The starting design was a 69-residue minibinder with three helices, set against a metagenomic TrmB N-terminal domain-containing transcription regulator, of which the sequence here may be a single domain.

Target: MSELAFKALDILTDGEDELWVAHIIFDGQAKHTGDIQKIMKNDTGVSYDAVQRILKRLVSKNIVYRVIQGIYAPNLKMLLPKMIELLEAEGAPDLPRPDGQTDTAREEKTQSHKGG

Starting binder: MSDVREEFRELLRKIKRKLSKNPIDNEDLREILRLLKQVKRILEENGANPEAIEFVAFLIKQFRKAIEQ

The predicted pose of the binder on its target:
């Protein structure tokens, strides 16, 4: 999973366990409650009951949605505006401005103007 | 010198506008996917931050999955 995608989930979740459940779903490792519970128990030791409470919280926050009973999916409509905000912040500085410079590292090697 | 940064922002604005629609149908998802591919191309052609490129690739994957559901 992308570092920026993980960062977006970290911003939206509360605590490592909630973040990790969301990560499992968004990464596509599992979508069925039982499979998510097994992964979380194996990786973190978190109980099946705690995972169920985490899933309810993720649904209430609109981070994931219940497709049908026992199956969860990413809520792209909710998350994508935040992910777009991060993408603009991380991608735009490296793109050239109209004068051919970027925000990340421009030295005075070239003059500030080259004419149109 | 074309304004690549403004083109990038315009593409993101179009995606954001599509996302404000409720409900979002499969035609909307395909248009978002098309726009994301254009964003990815711009970033790649201009040597942008690899993390940003990877993020767009992740978003493309997510929208392909949403269309297949």
């Amino acid at each position: 999973m992308s570092e920026l995608a993980f960062k977006a989930l970290d911003i939206l979740t509360d605590g490592e366990d909630e973040l990790w459940v969301a990560h499992i779903i968004f990464d596509g490792q599992a979508k069925h409650t039982g499979d998510i519970q097994k992964i979380m128990k194996n990786d973190t030791g978190v109980s099946y009951d705690a995972v169920q409470r985490i899933l309810k919280r993720l649904v209430s926050k609109n981070i994931v949605y219940r497709v049908i009973q026992g199956i969860y999916a990413p809520n792209l409509k909710m998350l994508l505006p935040k992910m777009i905000e991060l993408l603009e912040a991380e991608g735009a500085p490296d793109l050239p401005r109209p004068d051919g410079q970027t925000d990340t590292a421009r030295e005075e090697k070239t003059q500030s103007h080259k004419g149109g | 010198m074309s304004d690549v940064r403004e083109e990038f922002r315009e593409l993101l604005r179009k995606i954001k506008r599509k996302l404000s629609k409720n409900p979002i149908d499969n035609e909307d998802l395909r248009e978002i996917l098309r726009l994301l591919k254009q964003v990815k191309r711009i970033l790649e052609e201009n040597g942008a931050n690899p993390e940003a490129i990877e993020f767009v690739a992740f978003l493309i994957k997510q929208f392909r999955k949403a269309i297949e559901q």

All structures were computed, and each outcome reflects a prediction about the interface, not a measured affinity. Binder helix 1 ran along the target from L80 to R97, while helix 2 reached target L95 and P96. Helix 3 covered the target's N-terminus and its hydrophobic L76, L80, M83 and L87. Each round mutated the best binder so far, called the reference.

## Round 1: L12W

L12, in binder helix 1, rested against target I84 and E88. Tryptophan made the design far less likely to bind, by the model. No reliable pose emerged, but the large ring may not have fitted against the target helix.

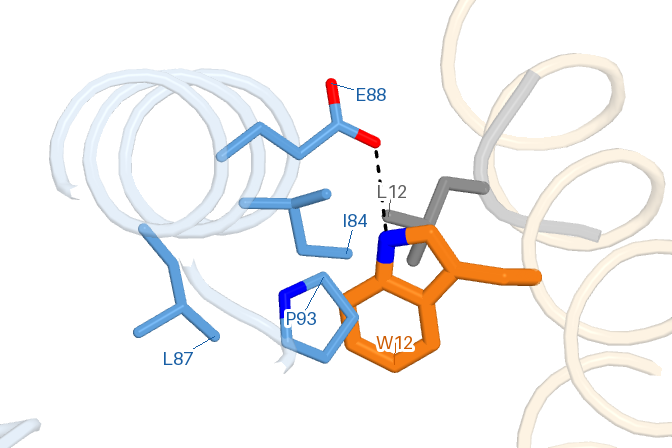
L12W near target I84, L87, E88 and P93, with the old side chain gray, the new one orange and target residues blue. Throughout, dashed lines are the polar contacts of just the one model drawn; the discussion ignores those that don't recur across predictions.

## Round 2: F8Y

Binder F8 lay among target L87, E88, G91, A92 and L95. The mutation was predicted to be harmless, and the reference stood. Tyrosine hydrogen-bonded to the backbone of target L87 but lost E88, possibly an even trade.

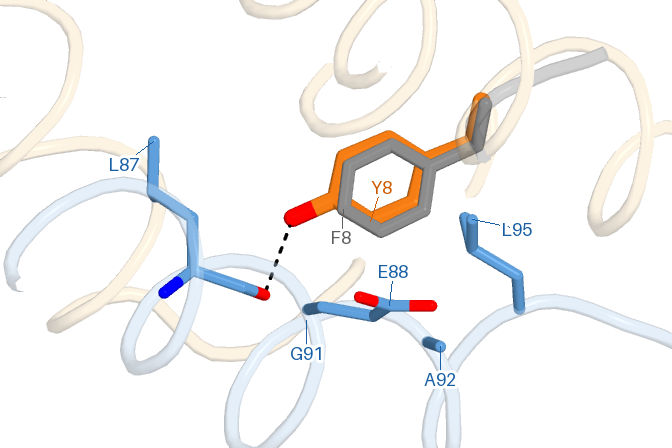
F8Y with target L87, E88, G91, A92 and L95.

## Round 3: A66F

A66, late in binder helix 3, only grazed target L76. The modelled interaction stayed about as strong, so the mutation was left out. Phenylalanine did settle onto that leucine, suggesting that extra coverage at this edge was worth little.

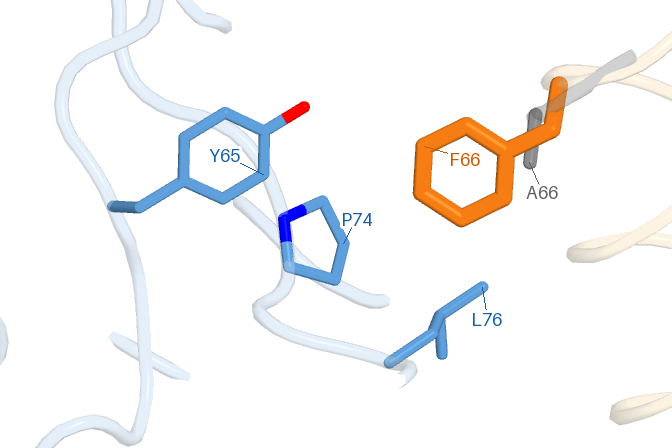
A66F beside target Y65, P74 and L76.

## Round 4: I42F, N49D and Q62S

Binder I42 brushed target L95, and binder N49 made a backbone hydrogen bond to target D94. Binder Q62 touched target L76 and hydrogen-bonded to the backbone of target F26. Together the mutations were expected to hurt. The binder could not be placed reliably, leaving the cause unresolved.

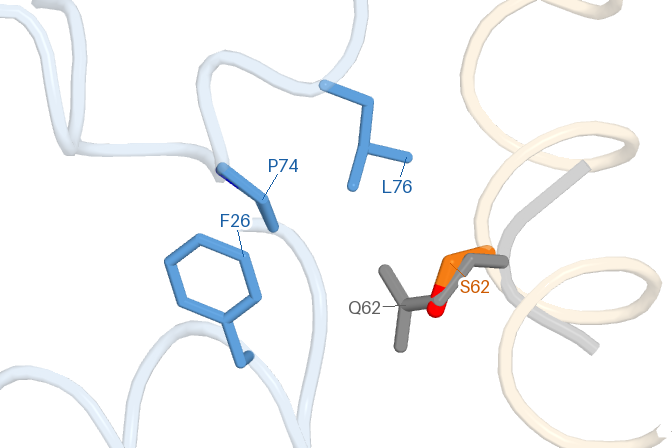
Q62S near target F26, P74 and L76.

## Round 5: F63V

In binder helix 3, F63 pressed against target L76 and L80. With valine the modelled interaction became much stronger, and this design became the reference. V63 scarcely reached either leucine, but binder L19 gained target P81 and binder F55 gained target L86. Removing the ring may have let the surrounding helices seat better.

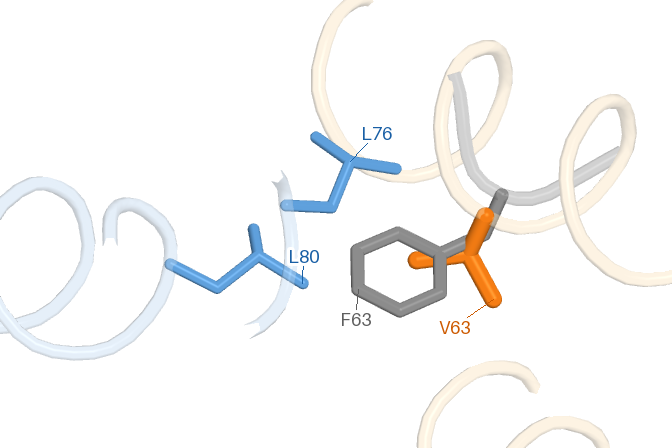
F63V facing target L76 and L80.

## Round 6: A52Y, F55G and F58W

Along binder helix 3, A52 lightly touched target L4, L87 and G91. Binder F55 covered target L4, A5, M83, L86 and L87, and binder F58 met target M1, A5, F26 and M83. The combination was predicted to be helpful and was carried forward.

Y52 now lay against target L87, E90, G91 and D94, and W58 against target M1, S2, A5, L79 and M83, while G55 made little contact. The larger rings may have more than replaced the one removed between them, although no mutation was tested alone.

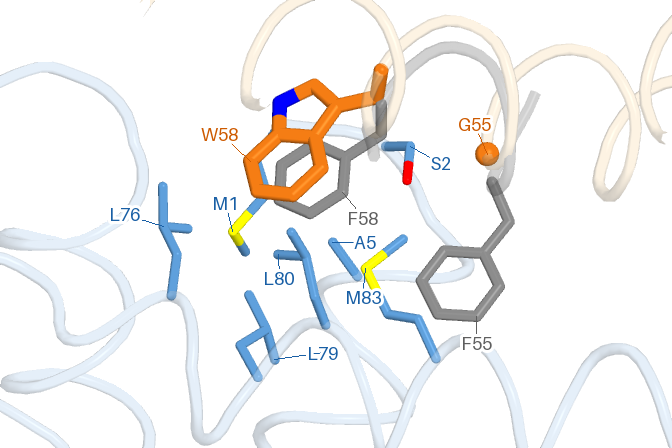
F58W and F55G among target M1, S2, A5, L76, L79, L80 and M83.

## Round 7: E51K

Binder E51 touched target E3 and formed a salt bridge with target K7. Reversing its charge was expected neither to help nor to hurt, and glutamate stayed. Lysine kept the E3 contact and lost the bridge, which apparently contributed little.

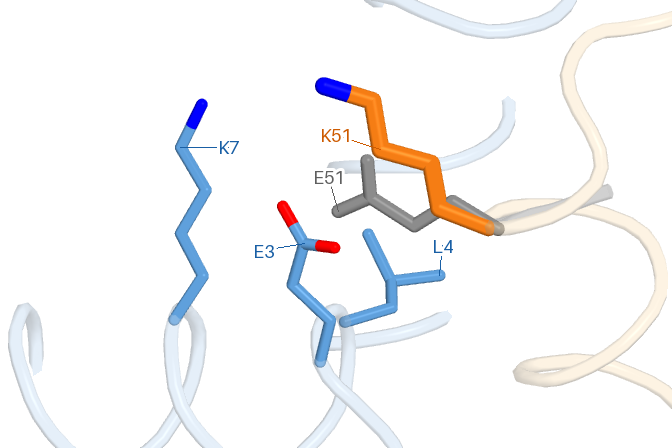
E51K beside target E3, L4 and K7.

## Round 8: R5E, L12G and L36I

Binder R5 hydrogen-bonded to the target backbone at A92, P93 and L95 and paired with target D103. Binder L12 sat on target I84, L87 and E88, and binder L36 just reached I84. This variant was expected to be a much weaker binder.

E5 and G12 hardly met the target, I36 touched target L80, and binder F8 lost target G91, A92 and L95. Helix 1 seemed to have loosened, perhaps partly because glycine offers no side chain and destabilizes helices, but the effects were not separated.

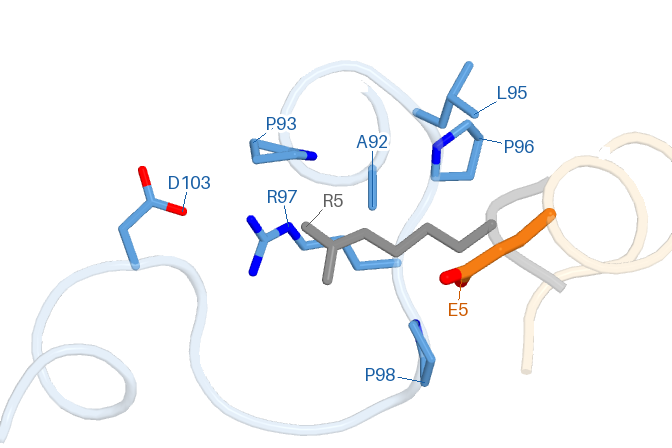
R5E with target A92, P93, L95, P96, R97, P98 and D103.

## Round 9: V4P

At the start of binder helix 1, V4 leaned on target P96. By the model, proline left binding about as likely, and it was not adopted. The contact persisted, and proline is often tolerated in the first turn of a helix.

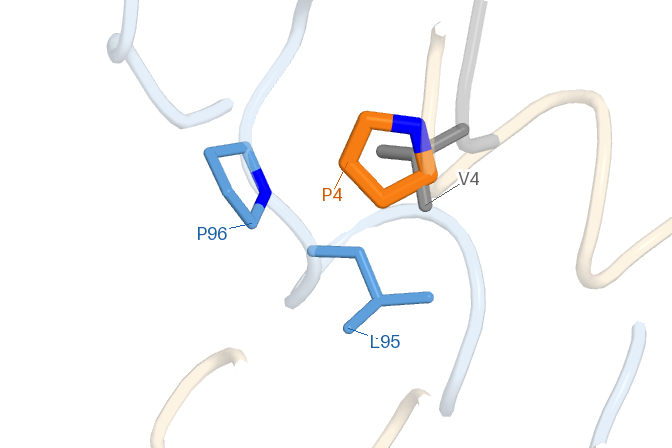
V4P next to target L95 and P96.

## Round 10: L12Y

Binder L12 spanned target I84, L87 and E88. The modelled interaction became far weaker with tyrosine. Y12 missed target L87, and a salt bridge from binder R13 to target E88 disappeared. As with tryptophan, a rigid aromatic ring probably suited this space poorly.

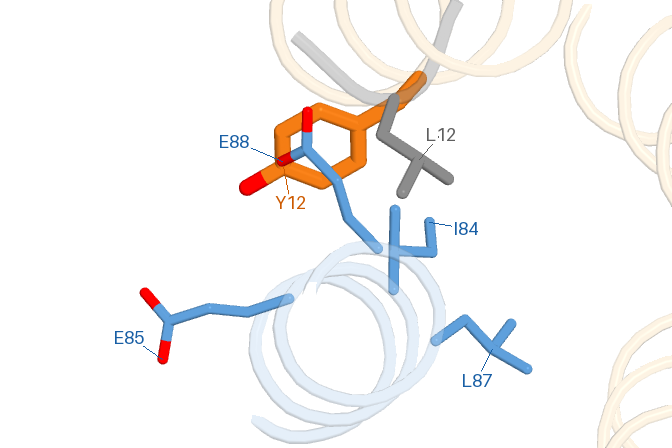
L12Y against target I84, E85, L87 and E88.

## Round 11: L59M

L59, in binder helix 3, contacted target L80 and M83. The methionine variant was expected to be a stronger binder and took over as the reference. M59 kept both contacts and added target I84. Its longer, unbranched side chain plausibly followed this hydrophobic surface more closely.

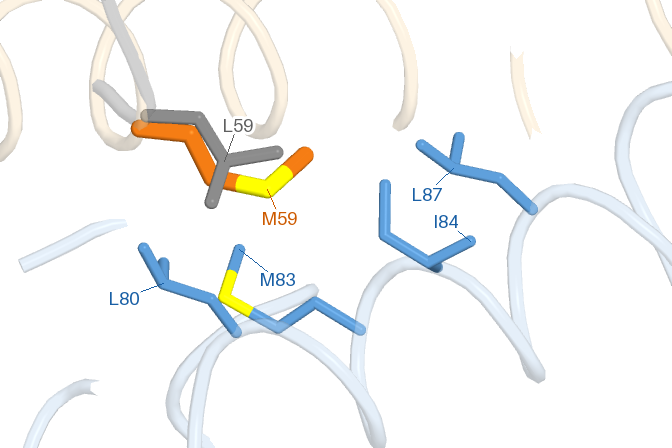
L59M with target L80, M83, I84 and L87.

## Round 12: R5E, F8T and N49K

Binder R5 held its hydrogen bonds to the target backbone and its bridge to target D103. Binder F8 covered target L87, G91, A92 and L95, and binder N49 bonded to target D94. The set was predicted to be harmless, but was not kept.

E5 touched only target A92 and P93, T8 only A92, and K49 barely reached D94. Binder K16 switched its salt bridge from target E85 to E88. The contacts do not readily explain why such losses were tolerated.

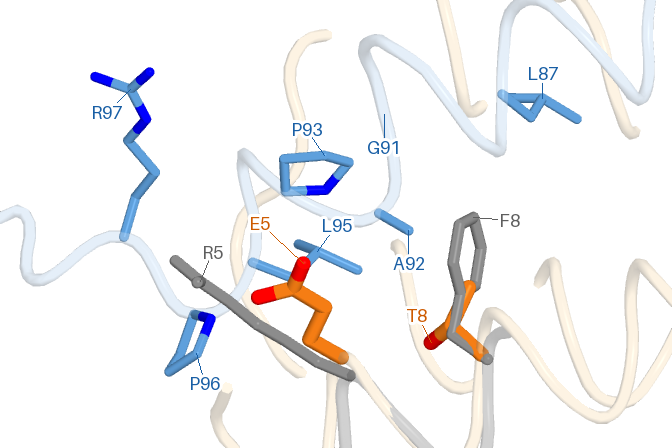
R5E and F8T near target L87, G91, A92, P93, L95, P96 and R97.

## Round 13: R9L

Binder R9 rested on target A92. Leucine made no real difference to the modelled interaction, so the reference remained. L9 met target E88 as well as A92, suggesting that this position could do without a positive charge.

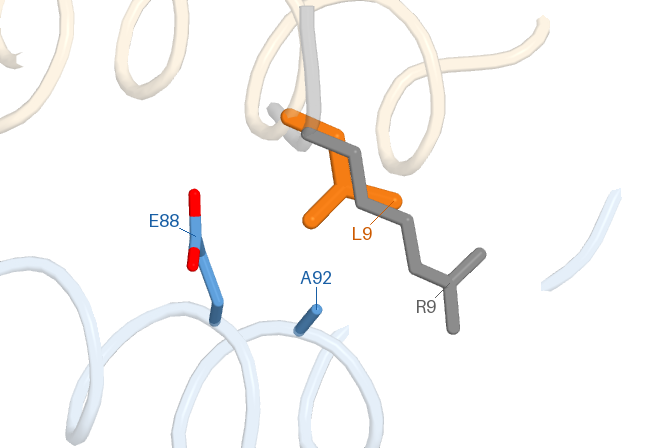
R9L beside target E88 and A92.

## Round 14: D3S

D3, just before binder helix 1, touched target P98. The change was predicted to be neutral and was set aside. Serine touched the same proline, so the contact probably did not depend on a carboxylate.

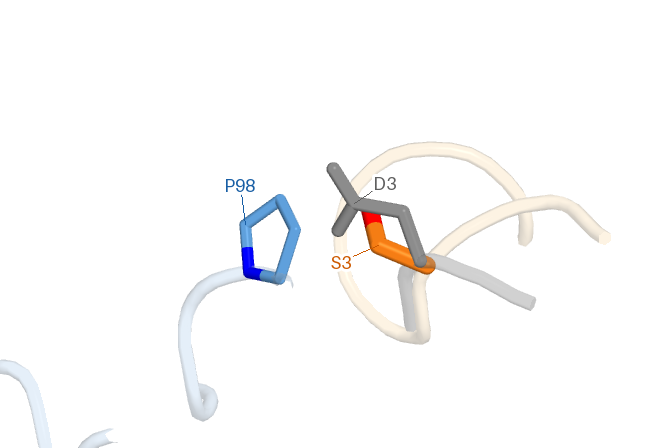
D3S next to target P98.

## Round 15: R13Q

In this reference, binder R13 only skimmed target E88. The glutamine variant was about as likely to bind, by the model, and was not retained. Q13 hydrogen-bonded to that glutamate, but competition from water may have limited the bond's value.

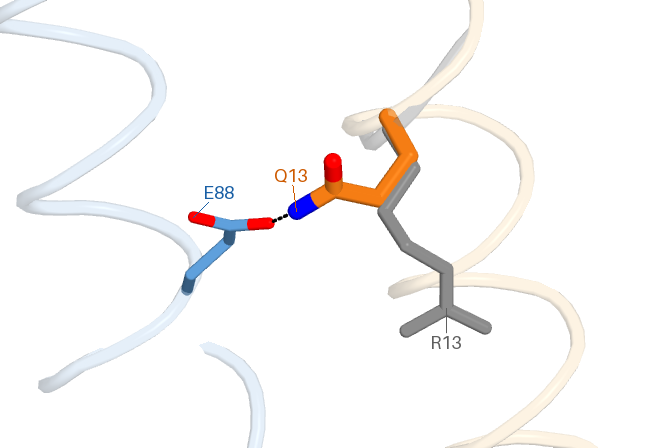
R13Q facing target E88.

## Round 16: L36Q

From binder helix 2, L36 made marginal contact with target I84. Glutamine was predicted to do no harm and no good, and leucine stayed. Q36 had no consistent target contact, as might be expected at the fringe of the interface.

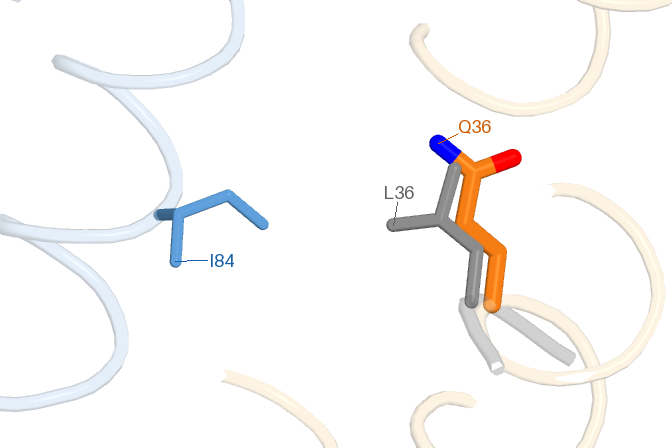
L36Q near target I84.

## Round 17: R9I, L12K and R13A

Binder R9 met target A92, binder L12 covered target I84, L87 and E88, and binder R13 grazed E88. The combination was predicted to be harmful. I9 and A13 made no steady target contact, while K12 kept leucine's partners and added a salt bridge to target E88. Placing a charge beside hydrophobic residues may have cost more than the bridge returned, though the other mutations could have contributed.

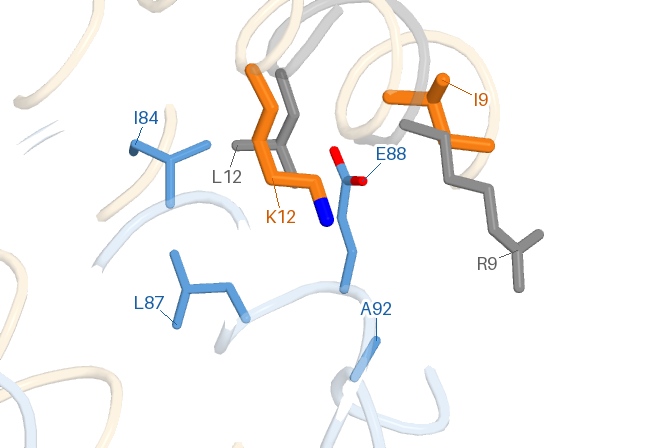
L12K and R9I with target I84, L87, E88 and A92.

## Round 18: Q62V

Binder Q62 lay against target L76. With valine the design was expected to be a similar binder, leaving the reference unchanged. V62 preserved the contact, which apparently did not require an amide.

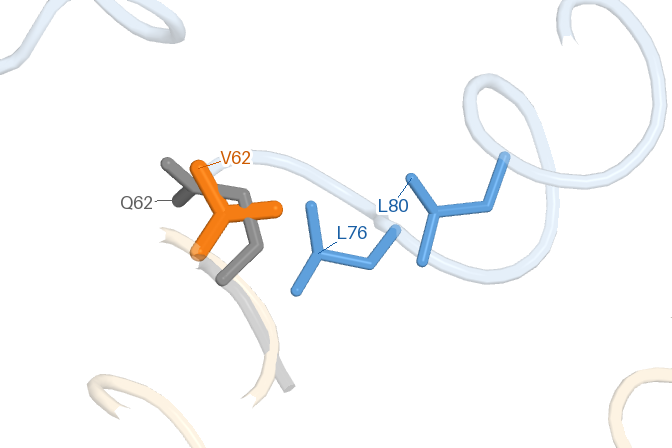
Q62V beside target L76 and L80.

## Round 19: E51Q

Binder E51 touched target E3 and paired with target K7, but also sat near the negatively charged target E90. The modelled interaction held steady, and the mutation was not taken up. Q51 only brushed target E3 and L4, while binder Y52 gained a hydrogen bond to target E90. That bond and reduced repulsion may have offset the lost bridge.

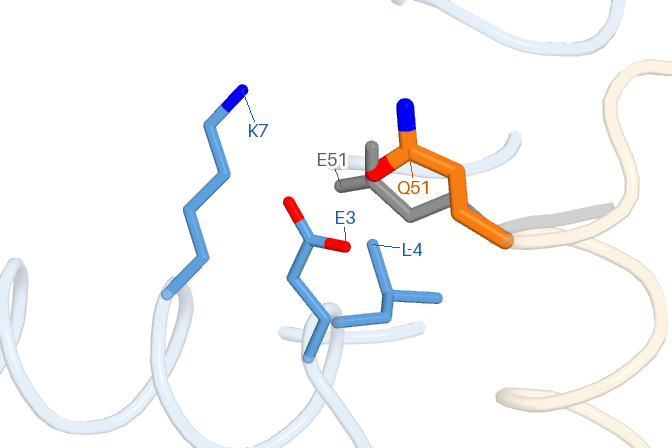
E51Q near target E3, L4 and K7.

## The resulting design

The best design came from round 11 and carried A52Y, F55G, F58W, L59M and F63V. By the model, it was far more likely to bind than the starting design, and its interface was predicted with confidence.

Final binder: MSDVREEFRELLRKIKRKLSKNPIDNEDLREILRLLKQVKRILEENGANPEYIEGVAWMIKQVRKAIEQ

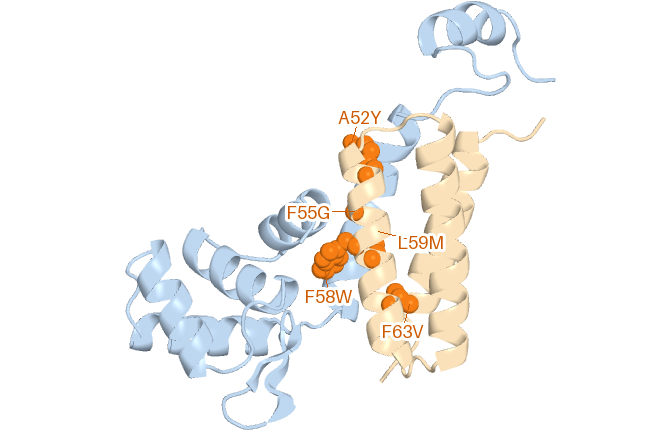
The final complex, with the target pale blue, the binder pale orange and side chains that differ from the start as orange spheres.

## What the target wanted

The predictions favored a well-fitted hydrophobic face against target L80, M83, I84 and L87. On binder helix 3, that meant a small valine at 63, a flexible methionine at 59 and, as a set, aromatic Y52 and W58 flanking G55. On helix 1 they favored leucine at 12, with binder I15 and L19 continuing the nonpolar surface. Binder R5 and F8 made extensive contacts yet could be replaced in one combination, and binder positions 3, 4, 9, 13, 36, 51, 62 and 66 tolerated the single mutations tried.

The predictions argued against phenylalanine at binder position 63 and large aromatics at 12. Glycine and lysine at 12 were also suspect, though tested only alongside other mutations. Overall, side-chain size and shape on the hydrophobic face appeared to matter more than added polar contacts around it.